Target, a bacteriocin immunity protein from Streptococcus: MDYSTIIDQLYNALLDKEVAGQPELYGICLQAKKELEQKEPENLVFTRFSRSLSWYLVCHKYQAPKSIIELAMAVEKIAQEYRSQVAWSQLLGSLFSRGRN

Starting antibody Fv: VH: QVQLQESGPGLVKPSETLSLTCTVSGGSIKMLFTLLGWIRQPPGKGLEWIGSIPAVEITDYNPSLKSRVTISVDTSKNQFSLKMNSMTAADTAVYYCARERPVPGSNSSYSVIALFDYWGQGTLVTVSS VL: QSALTQPPSVSGAPGQRVAISCTGSSANTDSGRDVHWYQQLPRTAPKLLIYGNSKRPSGVPDRFSGSQSGTSASLVITGLQPEDEADYFCQSTEPDPWDRVFGTGTKVTVL

Modelled complex:
């Protein structure tokens, strides 16, 4: 999996003034950047990032800065490619079965 | 490719509850940027959005229908459903299910617009005694 | 709540250009409102034709184009063909409370 494009998009989102004005979004993006700097595996970094960002987007009716929407779309595309190699239904079932309010 | 198919009764008596199911094939509905929507079209008239649901089941309803409508999803069957109570002759329409996608708007602010990129064939629901 | 108003019908001969307006959406005054367009052939389901004002999905001929100016959007069909005879609907989304709103519909007749 090549994460170079979404890493660039993540760093650009951290520079977006509209993201900086949303502490929860900024925090989600910043955590992923920190994990990358700590040399954590990129697939795990973006799996955790996708879960946090997905919950934010659903709770806010997909109202977020354009840079965030584009980043989330790119991360979902990578996640689909990963799922075709792994039993995605098990992973997704775990995410949704936690019953976040 | 994604395909949607509506199923349910074509005839409903006044005051009864409509119950429709939409089955999605060719792709999972368990995706962040995928919602499922219900739209209806009275004979000879335009399109009316009834409501939409993402896989997380935080539903949006048309305000004029909200008190009568329940939309739900069963991701294990790749299905979603519509229930609409207190049916009247004015509710006679073709009912469509459709895949809904939020996409970025043309400006850089908080602008996300929803489109319906795949539609079922529609099912005529007649409300008659 | 907001209605999107379209002319009830437009017509043209084969090869001509027709335009359909979509007006009356309340949108941010600085950018206008993004609209999508659907083609509904007789006795069929609607099909996405144009999205984000002007983008064409794969498989849609380039004789279909869209644009937006202010609170009005336009769908243009050039080189009109008999198979273009259909109903055309615009659609937009209110940002709060995120209502999906369809236009009143336009019947295109090919003379």
């Amino acid at each position: 999996m090549d994460y170079s494009t979404i890493i660039d998009q993540l760093y650009n989102a951290l520079l977006d003034k509209e993201v900086a004005g949303q502490p929860e979004l900024y925090g989600i993006c910043l955590q992923a950047k920190k994990e990358l700097e700590q040399k954590e595996p990129e697939n795990l970094v973006f799996t955790r990032f996708s879960r946090s960002l997905s919950w934010y987007l659903v709770c806010h009716k997909y109202q977020a800065p354009k840079s965030i929407i584009e980043l989330a779309m790119a991360v979902e595309k990578i996640a689909q490619e990963y799922r075709s190699q792994v039993a995605w239904s098990q992973l997704l079932g775990s995410l949704f079965s936690r019953g976040r309010n | 490719q994604v395909q949607l198919q509506e199923s349910g009764p074509g005839l409903v008596k006044p005051s009864e509850t409509l119950s429709l199911t939409c089955t999605v094939s060719g792709g999972s509905i368990k995706m962040l940027f995928t919602l499922l929507g219900w739209i209806r079209q009275p004979p000879g008239k335009g399109l009316e959005w009834i409501g939409s649901i993402p896989a997380v089941e935080i539903t949006d309803y048309n305000p004029s229908l909200k008190s009568r409508v329940t939309i739900s999803v069963d991701t294990s069957k790749n299905q979603f459903s519509l229930k609409m109570n207190s049916m009247t002759a004015a509710d006679t329409a073709v009912y469509y299910c459709a895949r809904e996608r939020p996409v970025p708007g043309s400006n850089s602010s908080y602008s996300v617009i929803a489109l319906f990129d795949y539609w079922g064939q529609g099912t005529l629901v007649t409300v008659s005694s | 709540q907001s209605a999107l108003t379209q002319p009830p019908s437009v017509s043209g001969a084969p090869g001509q250009r027709v335009a359909i307006s979509c007006t009356g959406s309340s949108a941010n005054t600085d950018s206008g409102r993004d609209v999508h367009w659907y083609q509904q052939l007789p006795r069929t389901a609607p099909k996405l034709l144009i999205y984000g004002n002007s983008k064409r999905p794969s498989g849609v001929p380039d004789r279909f184009s869209g644009s937006q100016s202010g609170t009005s959007a336009s769908l243009v069909i050039t080189g009109l063909q008999p198979e273009d005879e259909a109903d055309y609907f615009c659609q937009s989304t209110e940002p709060d409370p995120w209502d999906r709103v369809f236009g009143t519909g336009t019947k295109v007749t090919v003379l």

The site is mostly helical, taking in E18 and residues from S50 to R83. Hydrophobic side chains such as L57, V58, I69 and M73 lie alongside charged ones such as E76 and R83, and a loop runs from K61 to P65. Target residues carry no prefix, while H: and L: mark the antibody's heavy and light chains, each numbered sequentially. All structures and outcomes here come from computation, so every comparison is a prediction about binding, not a measurement.

## Variant 1: L:W98F

L:W98F, in CDR-L3, scores level with the starting design. The smaller ring rests against K61 and Y62, but the start has no reliable placement on the target, so there are no old contacts to compare. The start remains the current lead.

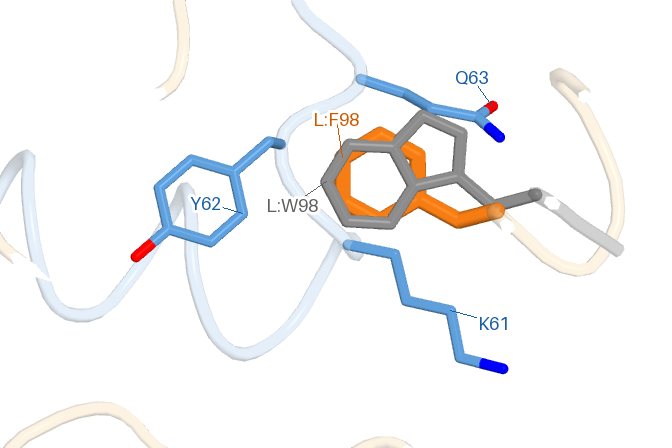
L:W98F beside K61, Y62 and Q63, with the old side chain gray, the new one orange and target residues blue. The close-ups each come from a single predicted structure, whose polar contacts are dashed; a bond that most other predictions lack is treated as absent in the text.

## Variant 2: H:P102L

With H:P102L in CDR-H3, the design scores far above the start. Where the pose was uncertain, leucine now lies against Y62. It may supply a good nonpolar partner for that ring, and removing proline may also free the loop's backbone. This becomes the current lead.

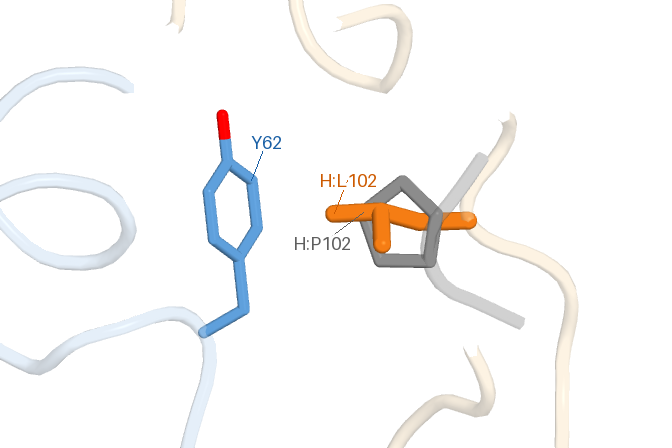
H:P102L next to target Y62.

## Variant 3: L:D96S

L:D96S makes no real difference to the score. Neither aspartate nor serine keeps a contact with the target from this CDR-L3 position, and the substitution is dropped.

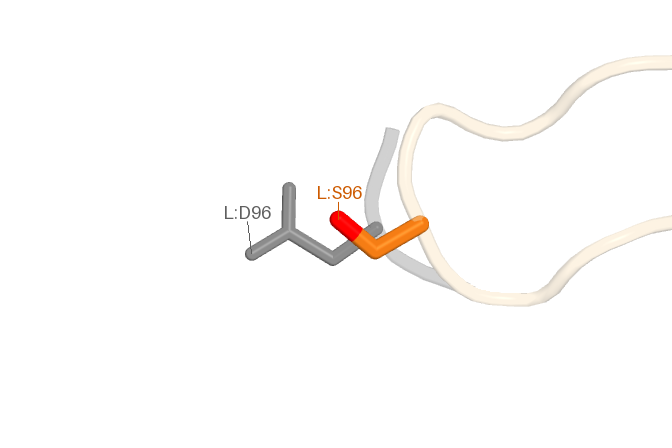
L:D96S, with no target residue close enough to draw.

## Variant 4: H:F33L

H:F33L, in CDR-H1, scores far below the current lead. Phenylalanine spans L57, Y62, A72 and M73, whereas leucine keeps only A72 and M73 and adds a backbone hydrogen bond to E76. H:L32 also loses its hold on Y62, including a hydrogen bond. New contacts from H:M31, H:L32 and H:L35 apparently cannot make up for leaving this hydrophobic patch without a ring. The lead stands.

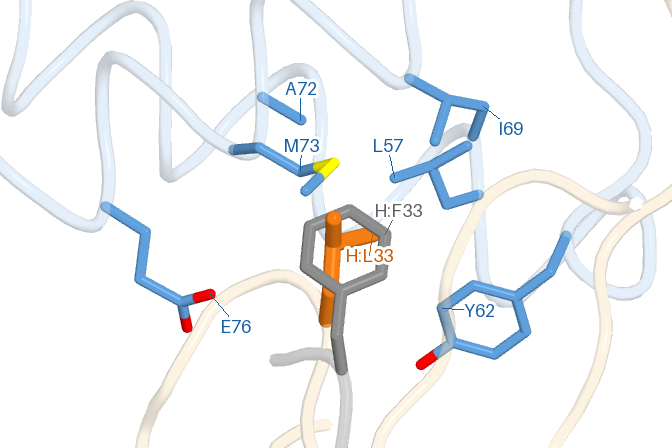
H:F33L among L57, Y62, I69, A72, M73 and E76.

## Variant 5: H:F33L + H:P104L + H:V112F

H:F33L + H:P104L + H:V112F scores above the current lead and replaces it. The pose shifts. In CDR-H3, H:V112 touched only I69, but H:F112 also reaches L57, Y62, A72 and M73 and forms a backbone-to-backbone hydrogen bond with Y62. H:L33 sits against A72, M73 and E76, its backbone bonded to E76, while H:L104 meets M73 as proline did. H:L32 trades Y62 for L53, A72 and V75.

The new ring covers the patch that H:F33 vacates, which plausibly explains why H:F33L is now tolerated, though no substitution can take the credit alone.

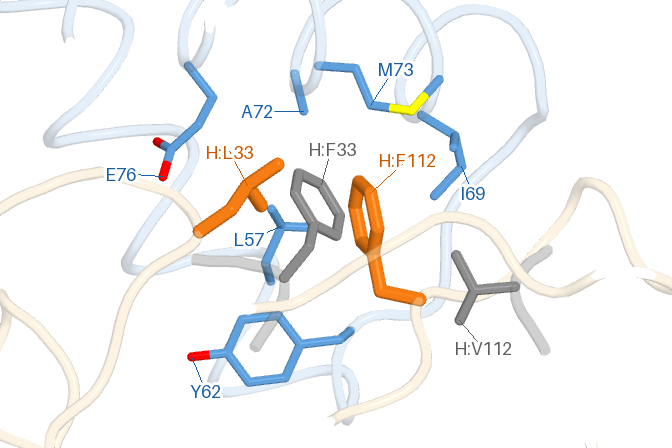
H:F33L and H:V112F with L57, Y62, I69, A72, M73 and E76.

## Variant 6: H:R101E

The score falls far below the current lead with H:R101E. This CDR-H3 arginine only grazes Q80, and glutamate makes no lasting contact. However, H:T34 loses its hydrogen bond to E76, and H:L32 leaves V75. An added negative charge may be unwelcome in the neighborhood of E76, so arginine stays.

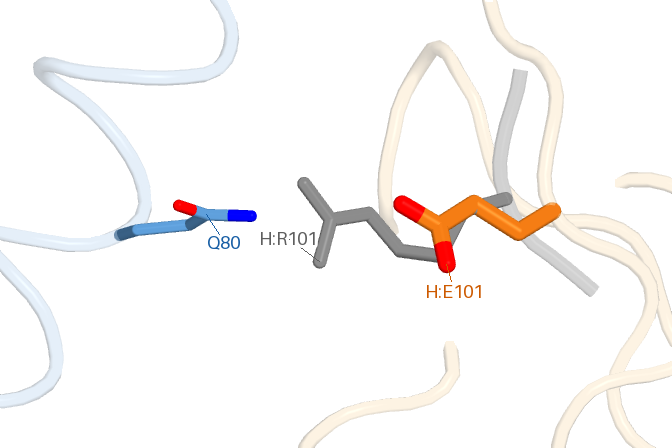
H:R101E near target Q80.

## Variant 7: L:D96S

On the present background, L:D96S scores about even with the current lead. This time aspartate has a salt bridge to K61, which serine gives up without replacement. The bridge seems to be worth little, as is common for exposed ion pairs. The lead is unchanged.

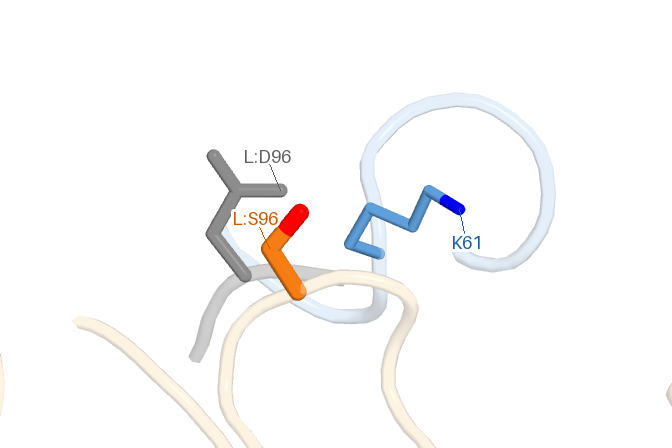
L:D96S near target K61.

## Variant 8: H:S111R

H:S111R scores above the current lead and is carried forward. Both serine and arginine lie against Q63 from CDR-H3, and elsewhere the L57 contact simply passes from H:F112 to H:L32. The longer side chain may cover Q63 better, but the contacts do not really explain the gain.

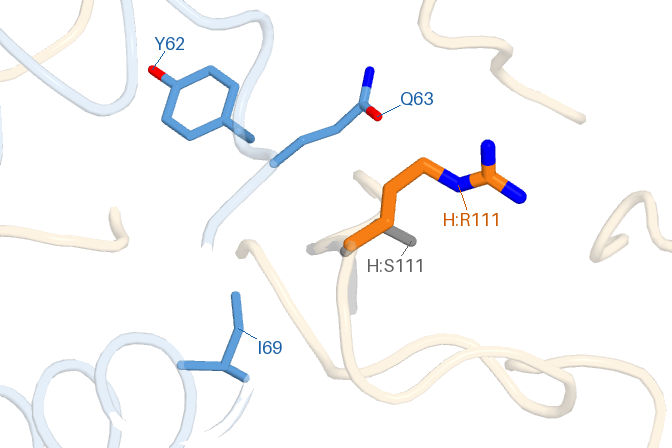
H:S111R with Y62, Q63 and I69.

## Variant 9: H:G27D + H:L104R + L:W98Y

Together, H:G27D + H:L104R + L:W98Y leave the score essentially where it was. In CDR-H1, aspartate forms a salt bridge with R83, which glycine did not contact. H:R104 keeps M73 and pairs with E70, L:Y98 adds K61 to the Y62 contact, and H:R101 pairs with E76. Stripping water from these charges may cost as much as pairing them returns, or the substitutions may offset one another. None is kept.

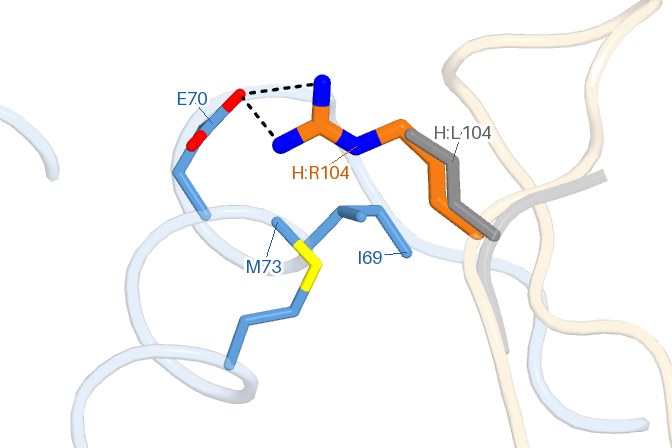
H:L104R beside I69, E70 and M73.

## Variant 10: H:M31G

H:M31G scores far below the current lead. The CDR-H1 methionine stretches along A79, Q80 and R83, while glycine merely brushes E76 and R83. The H:L33 backbone bond to E76 and the packing of H:F112 against Y62 also disappear. Methionine probably both covers the helix and steadies its own loop, and it is retained.

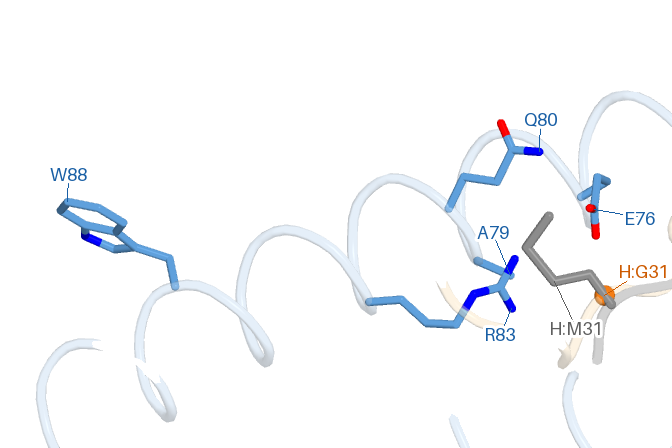
H:M31G with E76, A79, Q80, R83 and W88.

## Variant 11: H:S109L + H:Y110D + H:F112L

In CDR-H3, H:S109L + H:Y110D + H:F112L drops the score far below the current lead. Position 109 loses its faint contact with K66 and I69. H:Y110 lay against E18, P65 and K66 with a backbone bond to A64, and aspartate keeps none of this, perhaps because E18 repels it. H:L112 retains Y62 and I69 but loses A72, M73 and the backbone bond to Y62. The loss cannot be assigned to one substitution, and all are discarded.

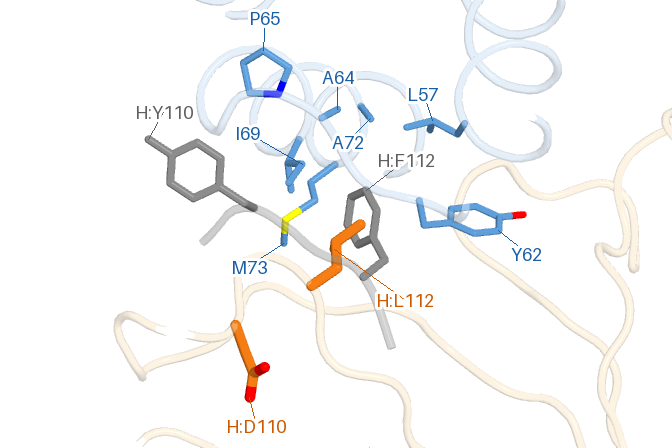
H:F112L and H:Y110D with L57, Y62, A64, P65, I69, A72 and M73.

## Variant 12: H:P54G

H:P54G, in CDR-H2, scores below the current lead. Proline sits against V58, whereas glycine has no steady partner, and H:L32 loses L57 as H:V56 picks up R51. Proline likely contributes both nonpolar surface and loop stiffness, so it stays.

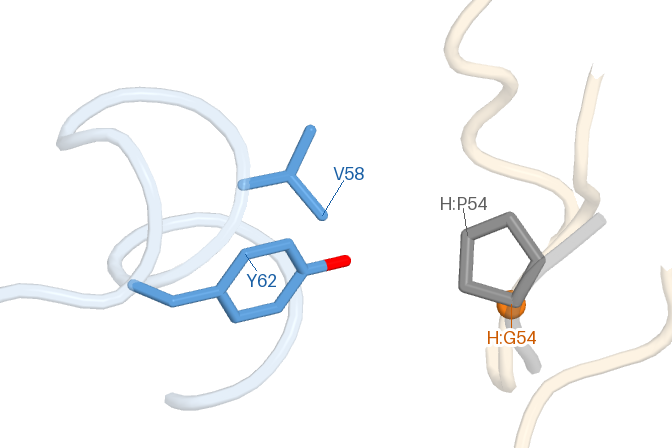
H:P54G near V58 and Y62.

## Variant 13: H:L35N + H:Y110R + L:W98F

H:L35N + H:Y110R + L:W98F scores above the current lead and takes its place. H:L35 hardly reached Y62, but asparagine hydrogen-bonds to it. H:R110 exchanges tyrosine's packing for a salt bridge with E18 and preserves the backbone bond to A64. L:F98 touches K61 as well as Y62. Elsewhere, H:S28 gains a hydrogen bond to R83 and L:D96 loses its bridge to K61. Better-matched polar partners may account for the gain, but the individual shares are unknown.

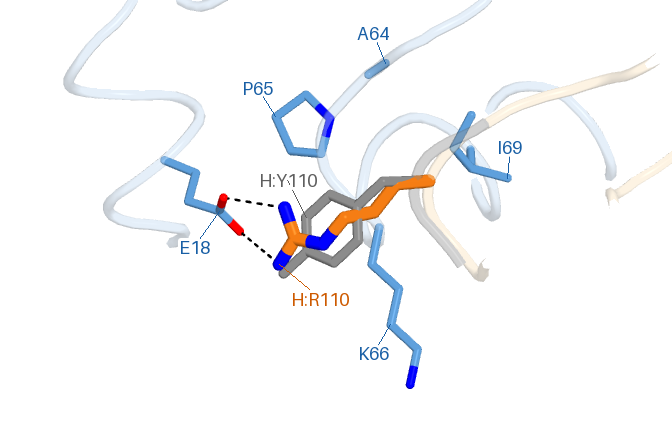
H:Y110R with E18, A64, P65, K66 and I69.

## Variant 14: H:L102I

H:L102I scores on a par with the current lead. Isoleucine meets Y62 just as leucine does, and H:F112 regains L57. Either branched hydrophobic side chain seems to serve, and leucine is kept.

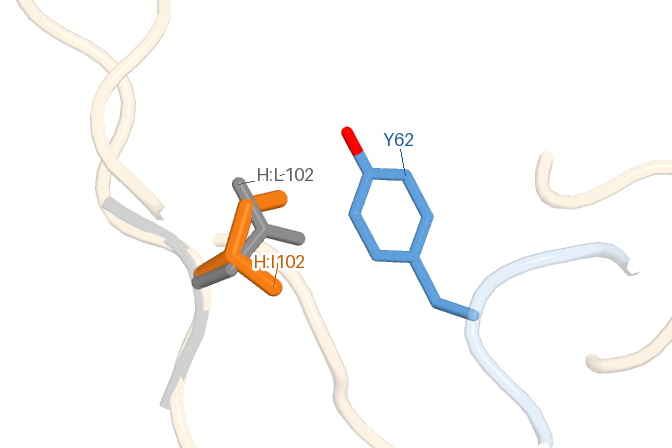
H:L102I next to target Y62.

## Variant 15: L:D96E

The score barely moves with L:D96E. Both acids only skim K61, and new heavy-chain contacts with S89, G93 and F96 bring no evident benefit. The lead does not change.

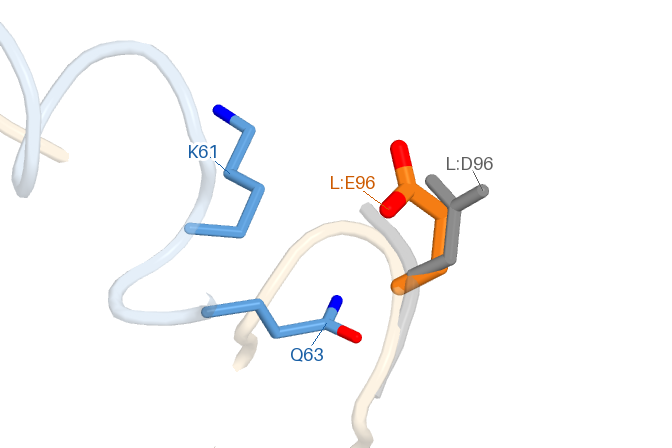
L:D96E near K61 and Q63.

## The resulting design

The best design overall is variant 13: VH: QVQLQESGPGLVKPSETLSLTCTVSGGSIKMLLTNLGWIRQPPGKGLEWIGSIPAVEITDYNPSLKSRVTISVDTSKNQFSLKMNSMTAADTAVYYCARERLVLGSNSSRRFIALFDYWGQGTLVTVSS VL: QSALTQPPSVSGAPGQRVAISCTGSSANTDSGRDVHWYQQLPRTAPKLLIYGNSKRPSGVPDRFSGSQSGTSASLVITGLQPEDEADYFCQSTEPDPFDRVFGTGTKVTVL

It carries H:F33L + H:L35N + H:P102L + H:P104L + H:Y110R + H:S111R + H:V112F + L:W98F, scores far above the start, and has a confidently predicted interface.

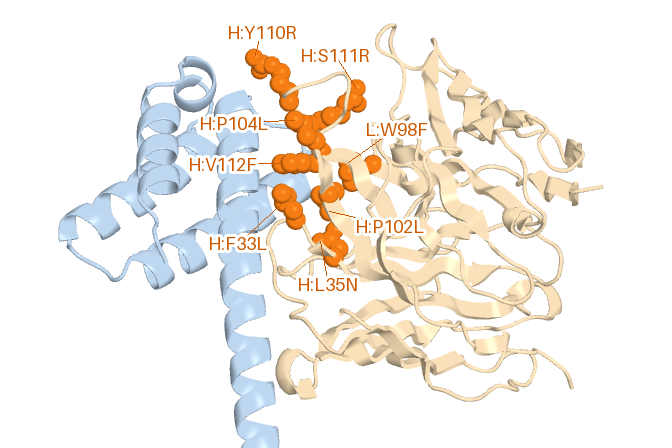
The final complex, with the target pale blue, the binder pale orange and side chains that differ from the start as orange spheres.

## What this target wants

The predictions favor an aromatic ring in the patch around Y62, A72 and M73, supplied here by H:F112. Y62 is the hub, also engaging a branched hydrophobic residue at H:102, a hydrogen-bonding asparagine at H:35 and a ring at L:98. Along the helices, the favored arrangement has a long side chain at H:31, leucines at H:32 and H:33, and proline at H:54, with E76 hydrogen-bonded by the CDR-H1 backbone and H:T34. Arginine suits H:101 and H:111, and at H:110 it complements E18.

The computed results argue against glycine at H:31 or H:54, glutamate at H:101, and removing the central ring without a replacement. An acid at H:110 is suspect, though it was never tested alone. Extra salt bridges are no guarantee of better predicted binding, and L:96 matters little.